Nanobody mutations and predicted binding to RnfH

The target is RnfH, a small protein from bacteria of the phylum Pseudomonadota. Its sequence is: MAEIAVEVVYALPERQALLRLSVPAGTSAREAVLLSGIAEAFPGLDVQGCPLGIFGKLLARPEERVLETGERVEIYRPLIADPKEVRKQRAARARSEREGG

The binder is a nanobody (VHH) of 119 residues, and its starting sequence is: QVQLVETGGGLVQPGGSLRLSCAASGFTFENSYMGWARQVPGKGLEWVSRILPLGTANYQDSVKGRFTISRDNAKSTVYLQMNSLKPEDTAVYYCAKLSVIGGRWEPLWGQGTQVTVSS

Folding the sequences together gives this model.
Amino acid sequence: MAEIAVEVVYALPERQALLRLSVPAGTSAREAVLLSGIAEAFPGLDVQGCPLGIFGKLLARPEERVLETGERVEIYRPLIADPKEVRKQRAARARSEREGG
Amino acid sequence: QVQLVETGGGLVQPGGSLRLSCAASGFTFENSYMGWARQVPGKGLEWVSRILPLGTANYQDSVKGRFTISRDNAKSTVYLQMNSLKPEDTAVYYCAKLSVIGGRWEPLWGQGTQVTVSS
Repeated sequence: MAEIAVEVVYALPERQALLRLSVPAGTSAREAVLLSGIAEAFPGLDVQGCPLGIFGKLLARPEERVLETGERVEIYRPLIADPKEVRKQRAARARSEREGG
Repeated sequence: QVQLVETGGGLVQPGGSLRLSCAASGFTFENSYMGWARQVPGKGLEWVSRILPLGTANYQDSVKGRFTISRDNAKSTVYLQMNSLKPEDTAVYYCAKLSVIGGRWEPLWGQGTQVTVSS
């Protein structure tokens, strides 16, 4: 079975991780992130939903973007949400939890 | 604690079919790289099939077209459908969880289930 060498990177202002791994040919960018173990180093990172890029360009469909050897998948932080929008979302979830018992 | 429990093995005639199941627990199954390997008597372990978290599968050449790996992430279960079985498919079949430790893939194995293909 053919494997390719890829990298997964996640950088915060005070900390970064660069992981090198061999993955099967046909692995997507999202799958490389899932397989890398990065979630264990950063428990708050949403590895299923975080935005991903290659060479600084955001991937539209990271679940379908098949990687090539030598590519680096970049995990981006989500945009900082508008504080009013975050409050709306939290209020909606609180109502749903009370009603969805 | 990771647990993998295989079921579905047994005795079958050549040309027959079996479906193996692997019930998994103790990890985030939907993020996992899973597979099946087999140990033929008197020989070492060999990979049979592997399945990526989003469902892309790979197969050893000798089983392509006869075996199908699949996964049900809601049930944390991996399957191996084995059709057109041959006597050379006789082996103990092991479910595996593959993880990257120190840059290398390290399998964790289940208990194994015996498949015997005989007249």

The site on RnfH takes in a strand from Arg20 to Pro24, the loop that follows, and a helical stretch carrying Arg30, Glu31, Leu34 and Leu35. The loop residues Met1, Val47, Gln48 and Glu63 also belong to it. Residues are numbered sequentially along each chain, with no antibody numbering scheme. All structures and binding outcomes here are computer predictions, not measurements.

At the start, the nanobody meets the target through all three of its binding loops: Asn31 and Tyr33 in CDR1; Arg50, Leu52, Pro53, Leu54 and Asn58 in CDR2; and Trp105 in CDR3. Every mutation is in the nanobody. Each design is made from, and compared with, the best sequence so far, called the parent sequence.

Q: Predict the direction in which Leu54Gln shifts affinity for the target.

A: Downward; predicted affinity drops. In the parent sequence, Leu54 of CDR2 lies against the target's Arg30, Glu31 and Glu63, and its backbone forms a hydrogen bond to Glu31. With glutamine, the nanobody cannot be placed reliably, so its new contacts are unknown. Charged residues have nonpolar carbon stems, which leucine may cover better than a polar amide does. Leu54 stays.

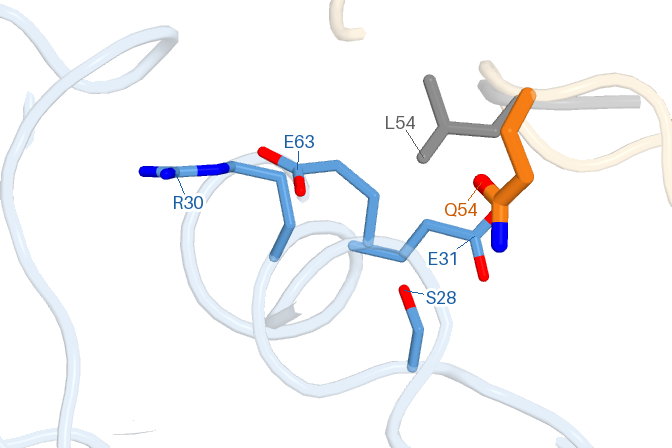
Leu54Gln overlaid on the parent pose near target Arg30, Glu31 and Glu63, with the old side chain gray, the new one orange and target residues blue. Each close-up shows one of several predicted models, with close polar atoms joined by dashes; a bond that most other predictions lack is treated as absent in the text.

Q: Is Tyr33Thr/Arg50Lys/Leu52Asp predicted to be harmful or helpful to the complex?

A: Harmful. In the parent sequence, Tyr33 of CDR1 rests on the target's Pro24 and Leu35, while in CDR2 Arg50 meets target Met1 and Leu52 meets target Pro24 and Glu31. The variant yields no dependable arrangement of the complex. Aspartate would put a negative charge near Glu31, and threonine would cover less surface than tyrosine, but the blame cannot be assigned to any single mutation. None is kept.

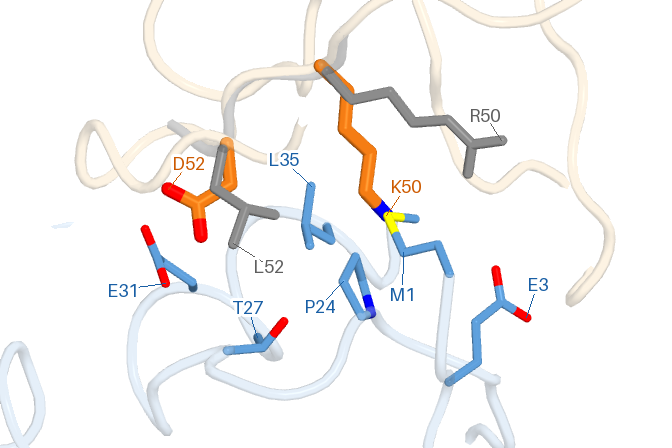
Arg50Lys and Leu52Asp overlaid on the parent pose, with target Met1, Pro24, Glu31 and Leu35.

Q: Is the Tyr33Trp variant a stronger predicted binder than the parent sequence?

A: No, it is predicted to be weaker. Tyrosine at this CDR1 position fits against the target's Pro24 and Leu35, whereas tryptophan leaves the binding geometry uncertain. Its double ring may be too bulky for the space. The mutation is dropped.

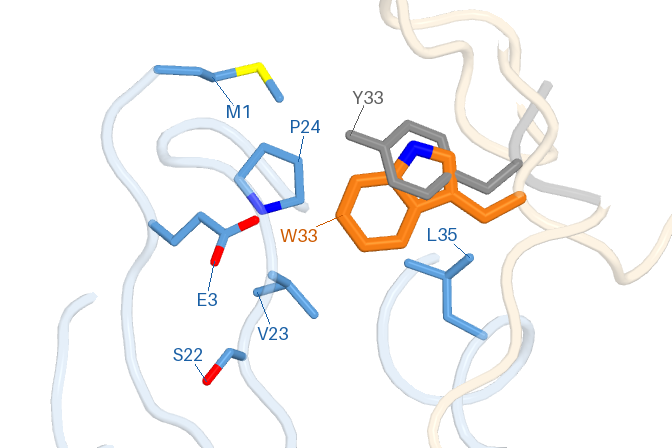
Tyr33Trp with target Ser22, Val23, Pro24 and Leu35.

Q: Does the Leu54Lys variant outperform the parent sequence in predicted binding?

A: No, it underperforms. Leucine's contacts with the target's Arg30, Glu31 and Glu63 give way to a complex too uncertain to interpret. Lysine might seem a good partner for the glutamates, but it would also sit near the positive Arg30, and this patch may reward nonpolar packing more than added charge. The parent sequence is unchanged.

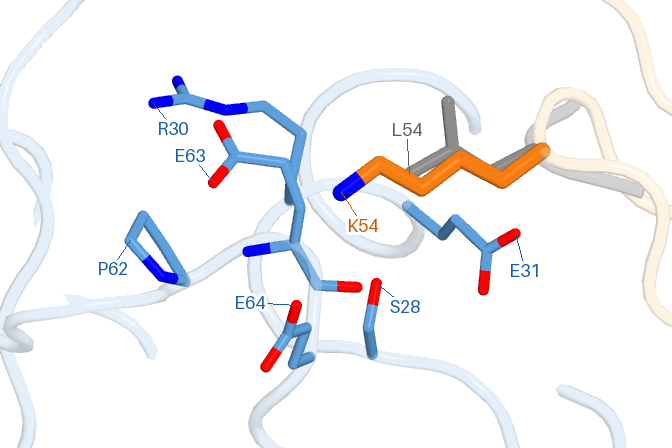
Leu54Lys overlaid on the parent pose, with target Arg30, Glu31, Glu63 and Glu64.

Q: Is Glu30Ser/Asn31Tyr/Leu52Tyr expected to compromise recognition of the target?

A: Yes, predicted recognition is compromised. In the parent's CDR1, Glu30 only grazes target Gln48, and Asn31 touches target Leu34 while hydrogen bonding to Gln48. Leu52 of CDR2 sits against target Pro24 and Glu31. The variant has no trustworthy placement, so the contacts cannot show which mutation is responsible. The combination is set aside.

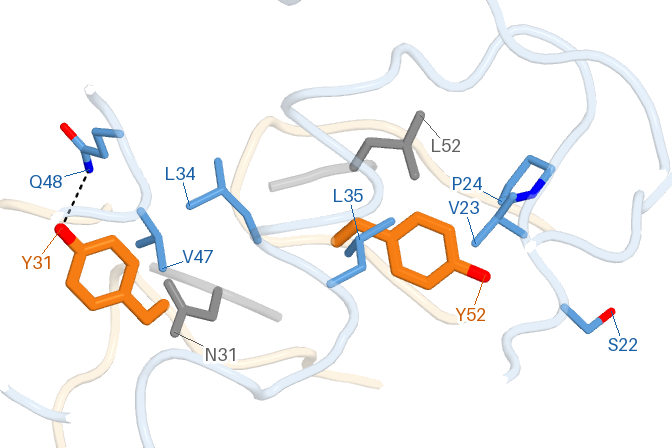
Asn31Tyr and Leu52Tyr with target Pro24, Leu34, Leu35, Val47 and Gln48.

Q: Predict the direction in which Asn31Tyr shifts affinity for the target.

A: Upward; predicted affinity rises. Asparagine at this CDR1 position touches the target's Leu34 and hydrogen bonds to Gln48. Tyrosine gives up that bond but lies across Leu34, Val47 and Gln48, and covering this largely nonpolar patch with a broad ring is probably worth more. The previous design therefore seems to suffer from one or both of its other mutations. Tyr31 joins the parent sequence.

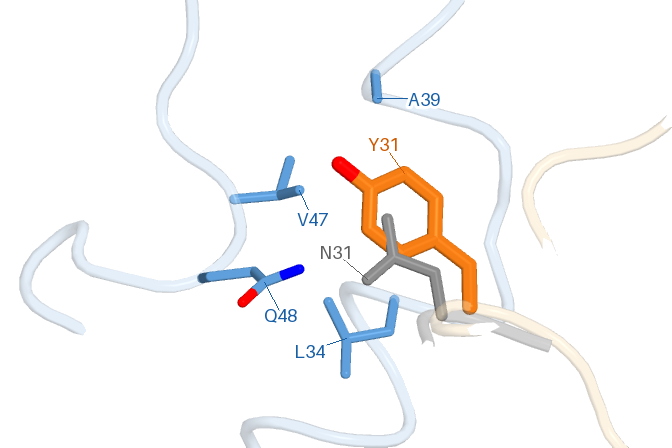
Asn31Tyr with target Leu34, Ala39, Val47 and Gln48.

Q: Is Leu54Ser predicted to be harmful or helpful to the complex?

A: Harmful, by a wide margin. In the current parent sequence, Leu54 contacts the target's Leu34 as well as Arg30, Glu31 and Glu63, and retains its backbone hydrogen bond to Glu31. With serine, no convincing binding mode emerges. Serine could in principle make the same backbone bond, which suggests that the missing hydrocarbon bulk is what matters. Leucine is retained.

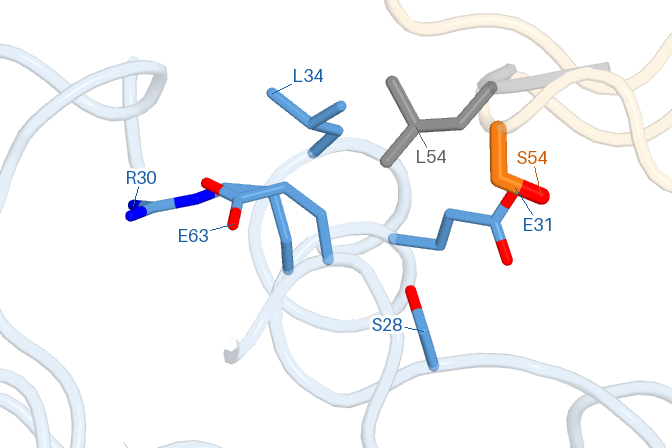
Leu54Ser overlaid on the parent pose, with target Arg30, Glu31, Leu34 and Glu63.

Q: Is the Gly55Met variant a stronger predicted binder than the parent sequence?

A: No, its predicted binding is weaker. Gly55 of CDR2 only brushes the target's Glu31, and methionine does no more, although the nanobody's Val100 gains contact with target Leu21. The contacts do not explain the decline. One possibility is that the loop needs a backbone shape that glycine adopts more easily. Gly55 stays.

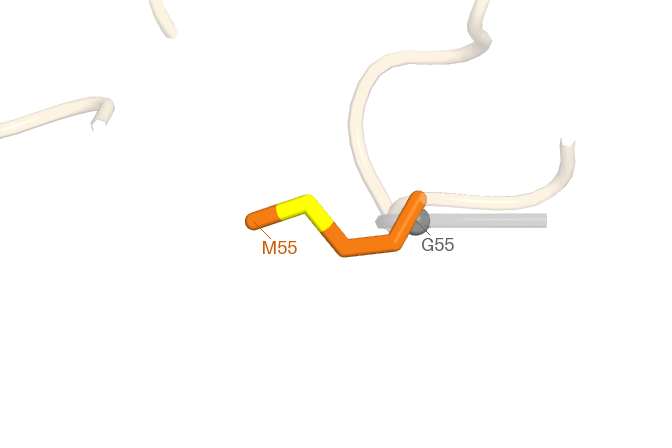
Gly55Met, with no target residue near enough to be drawn.

Q: Does the Tyr33Phe variant outperform the parent sequence in predicted binding?

A: No, it underperforms. In this parent, Tyr33 rests on the target's Pro24, and phenylalanine reaches both Pro24 and Leu35, so lost packing does not account for the result. The mutation removes only a hydroxyl group, which might help through its interactions with water or with the nanobody itself. Phenylalanine is not adopted.

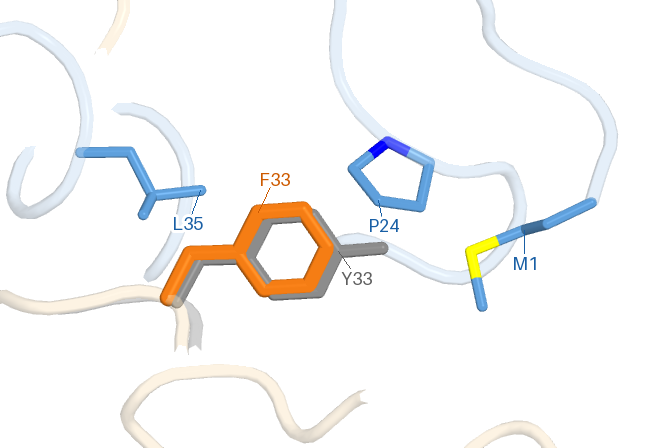
Tyr33Phe with target Met1, Pro24 and Leu35.

Q: Is Val100Tyr expected to compromise recognition of the target?

A: No, predicted recognition improves. Val100 of CDR3 has no consistent contact with the target. Tyrosine reaches the target's strand, where it lies against Leu21 and hydrogen bonds to the backbone of Ser22. The nanobody's Trp105 loses its packing against Ser22, but the exchange appears worthwhile, probably because tyrosine offers both a ring for the leucine and a polar partner for the strand's backbone. Tyr100 joins Tyr31 in the parent sequence.

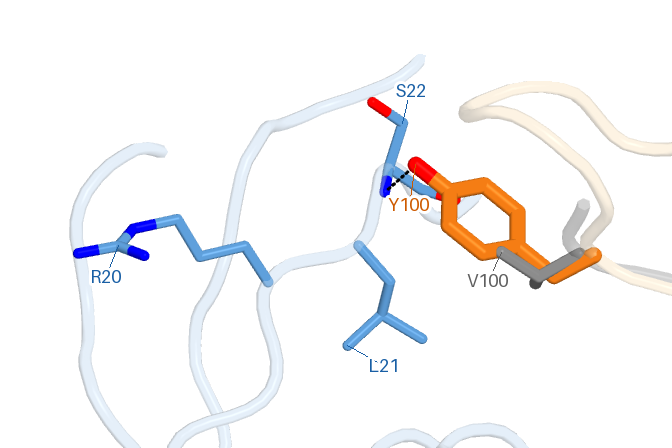
Val100Tyr with target Arg20, Leu21 and Ser22.

Q: Predict the direction in which Tyr31Leu shifts affinity for the target.

A: Downward; predicted affinity drops sharply. Tyr31 sits firmly on the target's Leu34, Val47 and Gln48, whereas leucine only skims these residues, along with Leu35 and Ala39. The nanobody also moves on the target, and its Pro53 loses contact with target Glu31. Being hydrophobic is apparently not enough here, and the reach and flat face of the ring seem to matter. Tyr31 stays.

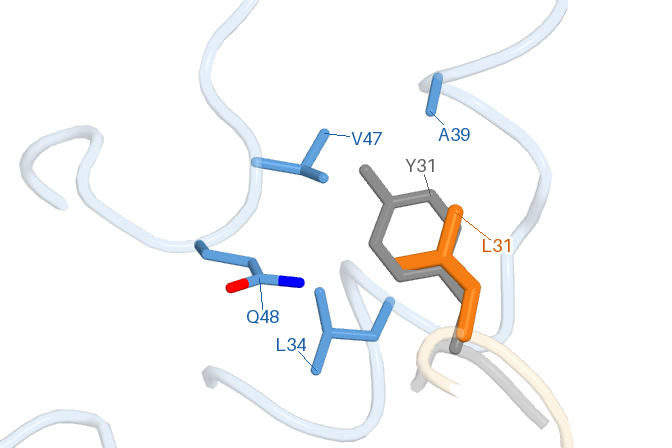
Tyr31Leu with target Leu34, Ala39, Val47 and Gln48.

Q: Is Glu30Ser/Tyr33Leu/Asn58His predicted to be harmful or helpful to the complex?

A: Helpful. In CDR1, Glu30 makes only glancing contact with the target's Leu34 and Gln48, while the shorter serine hydrogen bonds to Gln48. Leu33 keeps tyrosine's contact with target Pro24 but gives up the one that Tyr33 has with Leu35 in this parent. In CDR2, His58 lies against target Met1 as asparagine does, and adds a hydrogen bond to the backbone of Ala25. The nanobody's Tyr100 also settles against target Ser22. The new hydrogen bonds plausibly contribute, but no mutation is tested alone, so the credit belongs to the set. All three enter the parent sequence.

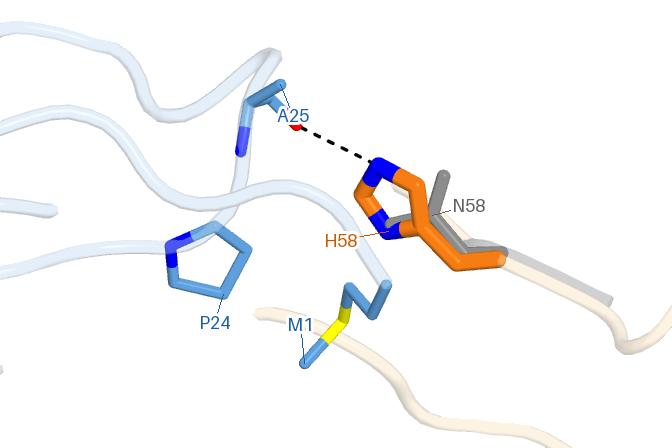
Asn58His with target Met1, Pro24 and Ala25.

Q: Is the Leu33Ile/Arg50Leu/His58Val variant a stronger predicted binder than the parent sequence?

A: No, it is predicted to be weaker. Ile33 keeps the contact with target Pro24 and adds Leu35, and Leu50 meets target Met1 as arginine does. Val58, however, loses both histidine's contact with Met1 and its hydrogen bond to the Ala25 backbone. Elsewhere, the nanobody's Tyr31 comes away from target Gln48, and its Pro53 from target Leu34. The loss at position 58 is a reasonable suspect, though the effects cannot be separated. None of the mutations is carried forward.

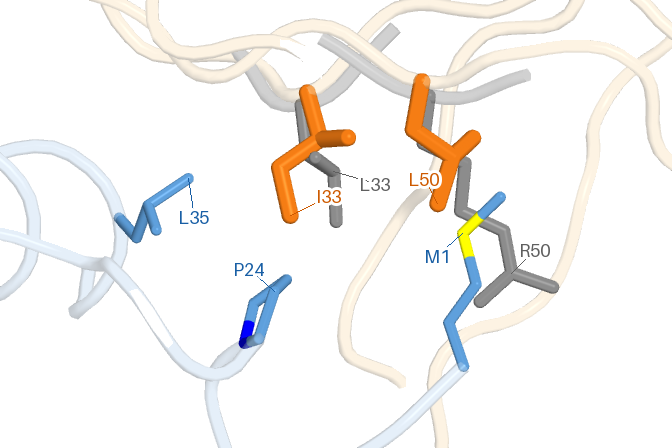
Leu33Ile and Arg50Leu with target Met1, Pro24 and Leu35.

Q: Does the Leu54Met variant outperform the parent sequence in predicted binding?

A: No, it underperforms. Methionine preserves leucine's contacts with the target's Arg30, Glu31 and Glu63, including the backbone hydrogen bond. The nanobody's Arg50 gains a salt bridge to target Glu3, while its Pro53 loses contact with target Leu34. These mixed changes give no clear explanation, but leucine's compact, branched shape may seat CDR2 better than a flexible chain does. Leu54 remains.

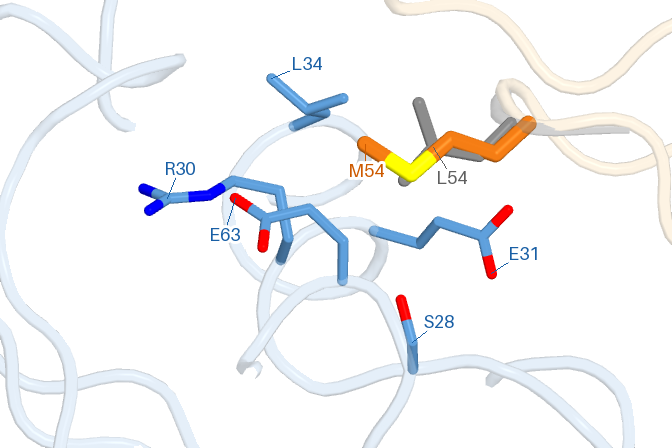
Leu54Met with target Arg30, Glu31, Leu34 and Glu63.

Q: Is Tyr100Asp expected to compromise recognition of the target?

A: Yes, predicted recognition is severely compromised. Tyr100 lies along the target's Leu21 and Ser22 and hydrogen bonds to the Ser22 backbone. With aspartate, the nanobody finds no well-defined position. A short, charged side chain probably cannot reach the strand in the same way, and it is a poor partner for leucine. Tyr100 is retained.

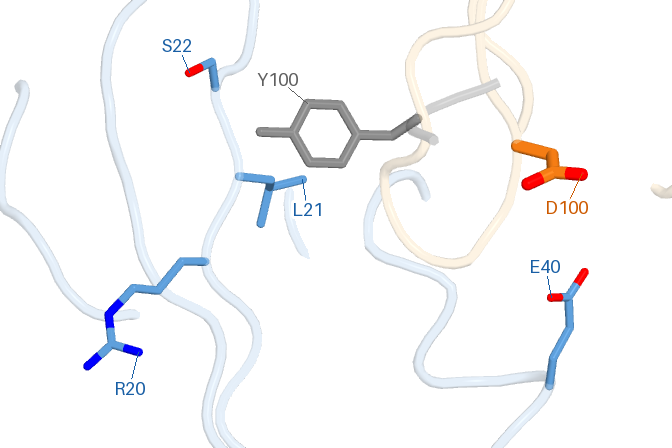
Tyr100Asp overlaid on the parent pose, with target Arg20, Leu21, Ser22 and Glu40.

Q: Predict the direction in which Leu52Asn/Leu54Trp/His58Arg shifts affinity for the target.

A: Downward; predicted affinity falls steeply. In the parent's CDR2, Leu52 contacts target Pro24, Thr27 and Glu31, Leu54 contacts target Arg30, Glu31 and Glu63, and His58 engages target Met1 and Ala25. The variant cannot be positioned with any certainty. Added polarity at 52, bulk at 54 and charge at 58 could each disturb the fit, and this design does not distinguish among them. All three are discarded.

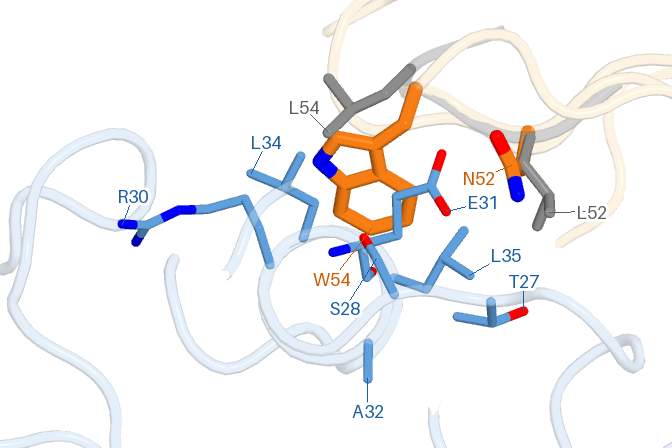
Leu52Asn and Leu54Trp overlaid on the parent pose, with target Thr27, Arg30, Glu31 and Leu34.

Q: Is Leu52Tyr predicted to be harmful or helpful to the complex?

A: Harmful, and greatly so. Leu52 nestles among the target's Pro24, Thr27 and Glu31, while the tyrosine variant gives no reliable picture of the interface. The ring is probably too large for a space that leucine already fills. This may also explain the decline with Glu30Ser/Asn31Tyr/Leu52Tyr, whose other mutations are both in the parent sequence now. Leu52 stays.

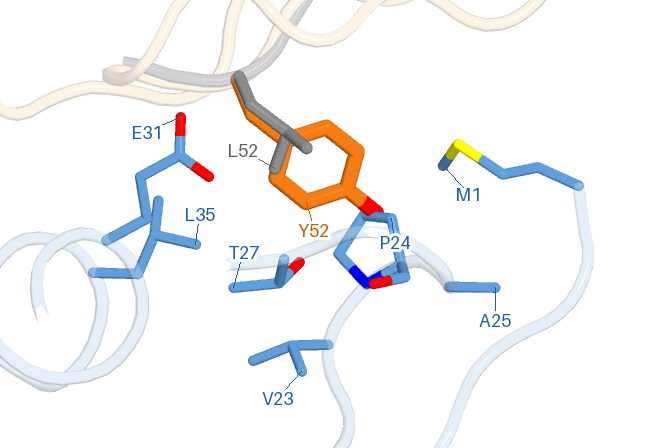
Leu52Tyr overlaid on the parent pose, with target Pro24, Thr27, Glu31 and Leu35.

The best design overall carries Glu30Ser/Asn31Tyr/Tyr33Leu/Asn58His/Val100Tyr. Its predicted binding is far better than that of the starting sequence, and its interface is modelled with confidence. Its sequence is: QVQLVETGGGLVQPGGSLRLSCAASGFTFSYSLMGWARQVPGKGLEWVSRILPLGTAHYQDSVKGRFTISRDNAKSTVYLQMNSLKPEDTAVYYCAKLSYIGGRWEPLWGQGTQVTVSS

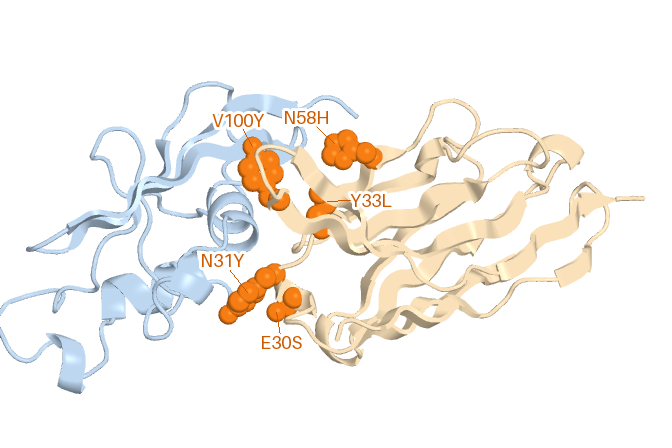
The whole final complex, with the target pale blue, the nanobody pale orange and the side chains that differ from the start as orange spheres.

The predictions favor a binder with tyrosine at positions 31 and 100, each supported by a single mutation. Tyr31 covers the target's Leu34, Val47 and Gln48, where asparagine and leucine do less well. Tyr100 reaches target Leu21 and the Ser22 backbone, where valine and aspartate fall short. In CDR2, the predictions favor leucine at 52, against target Pro24, Thr27 and Glu31, and at 54, against target Arg30, Glu31 and Glu63, despite the charges on that surface.

Ser30, Leu33 and His58 are favored as a group, supplying hydrogen bonds to target Gln48 and the Ala25 backbone along with nonpolar contact at Pro24. The nanobody's Arg50 on target Met1, Pro53 on the helix, and Trp105 at target Ser22 and Leu35 complete the interface, although none is varied alone. The predictions argue against replacing Leu54 with a polar or charged residue or even methionine, and against tyrosine at 52, methionine at 55, and tryptophan or phenylalanine at 33.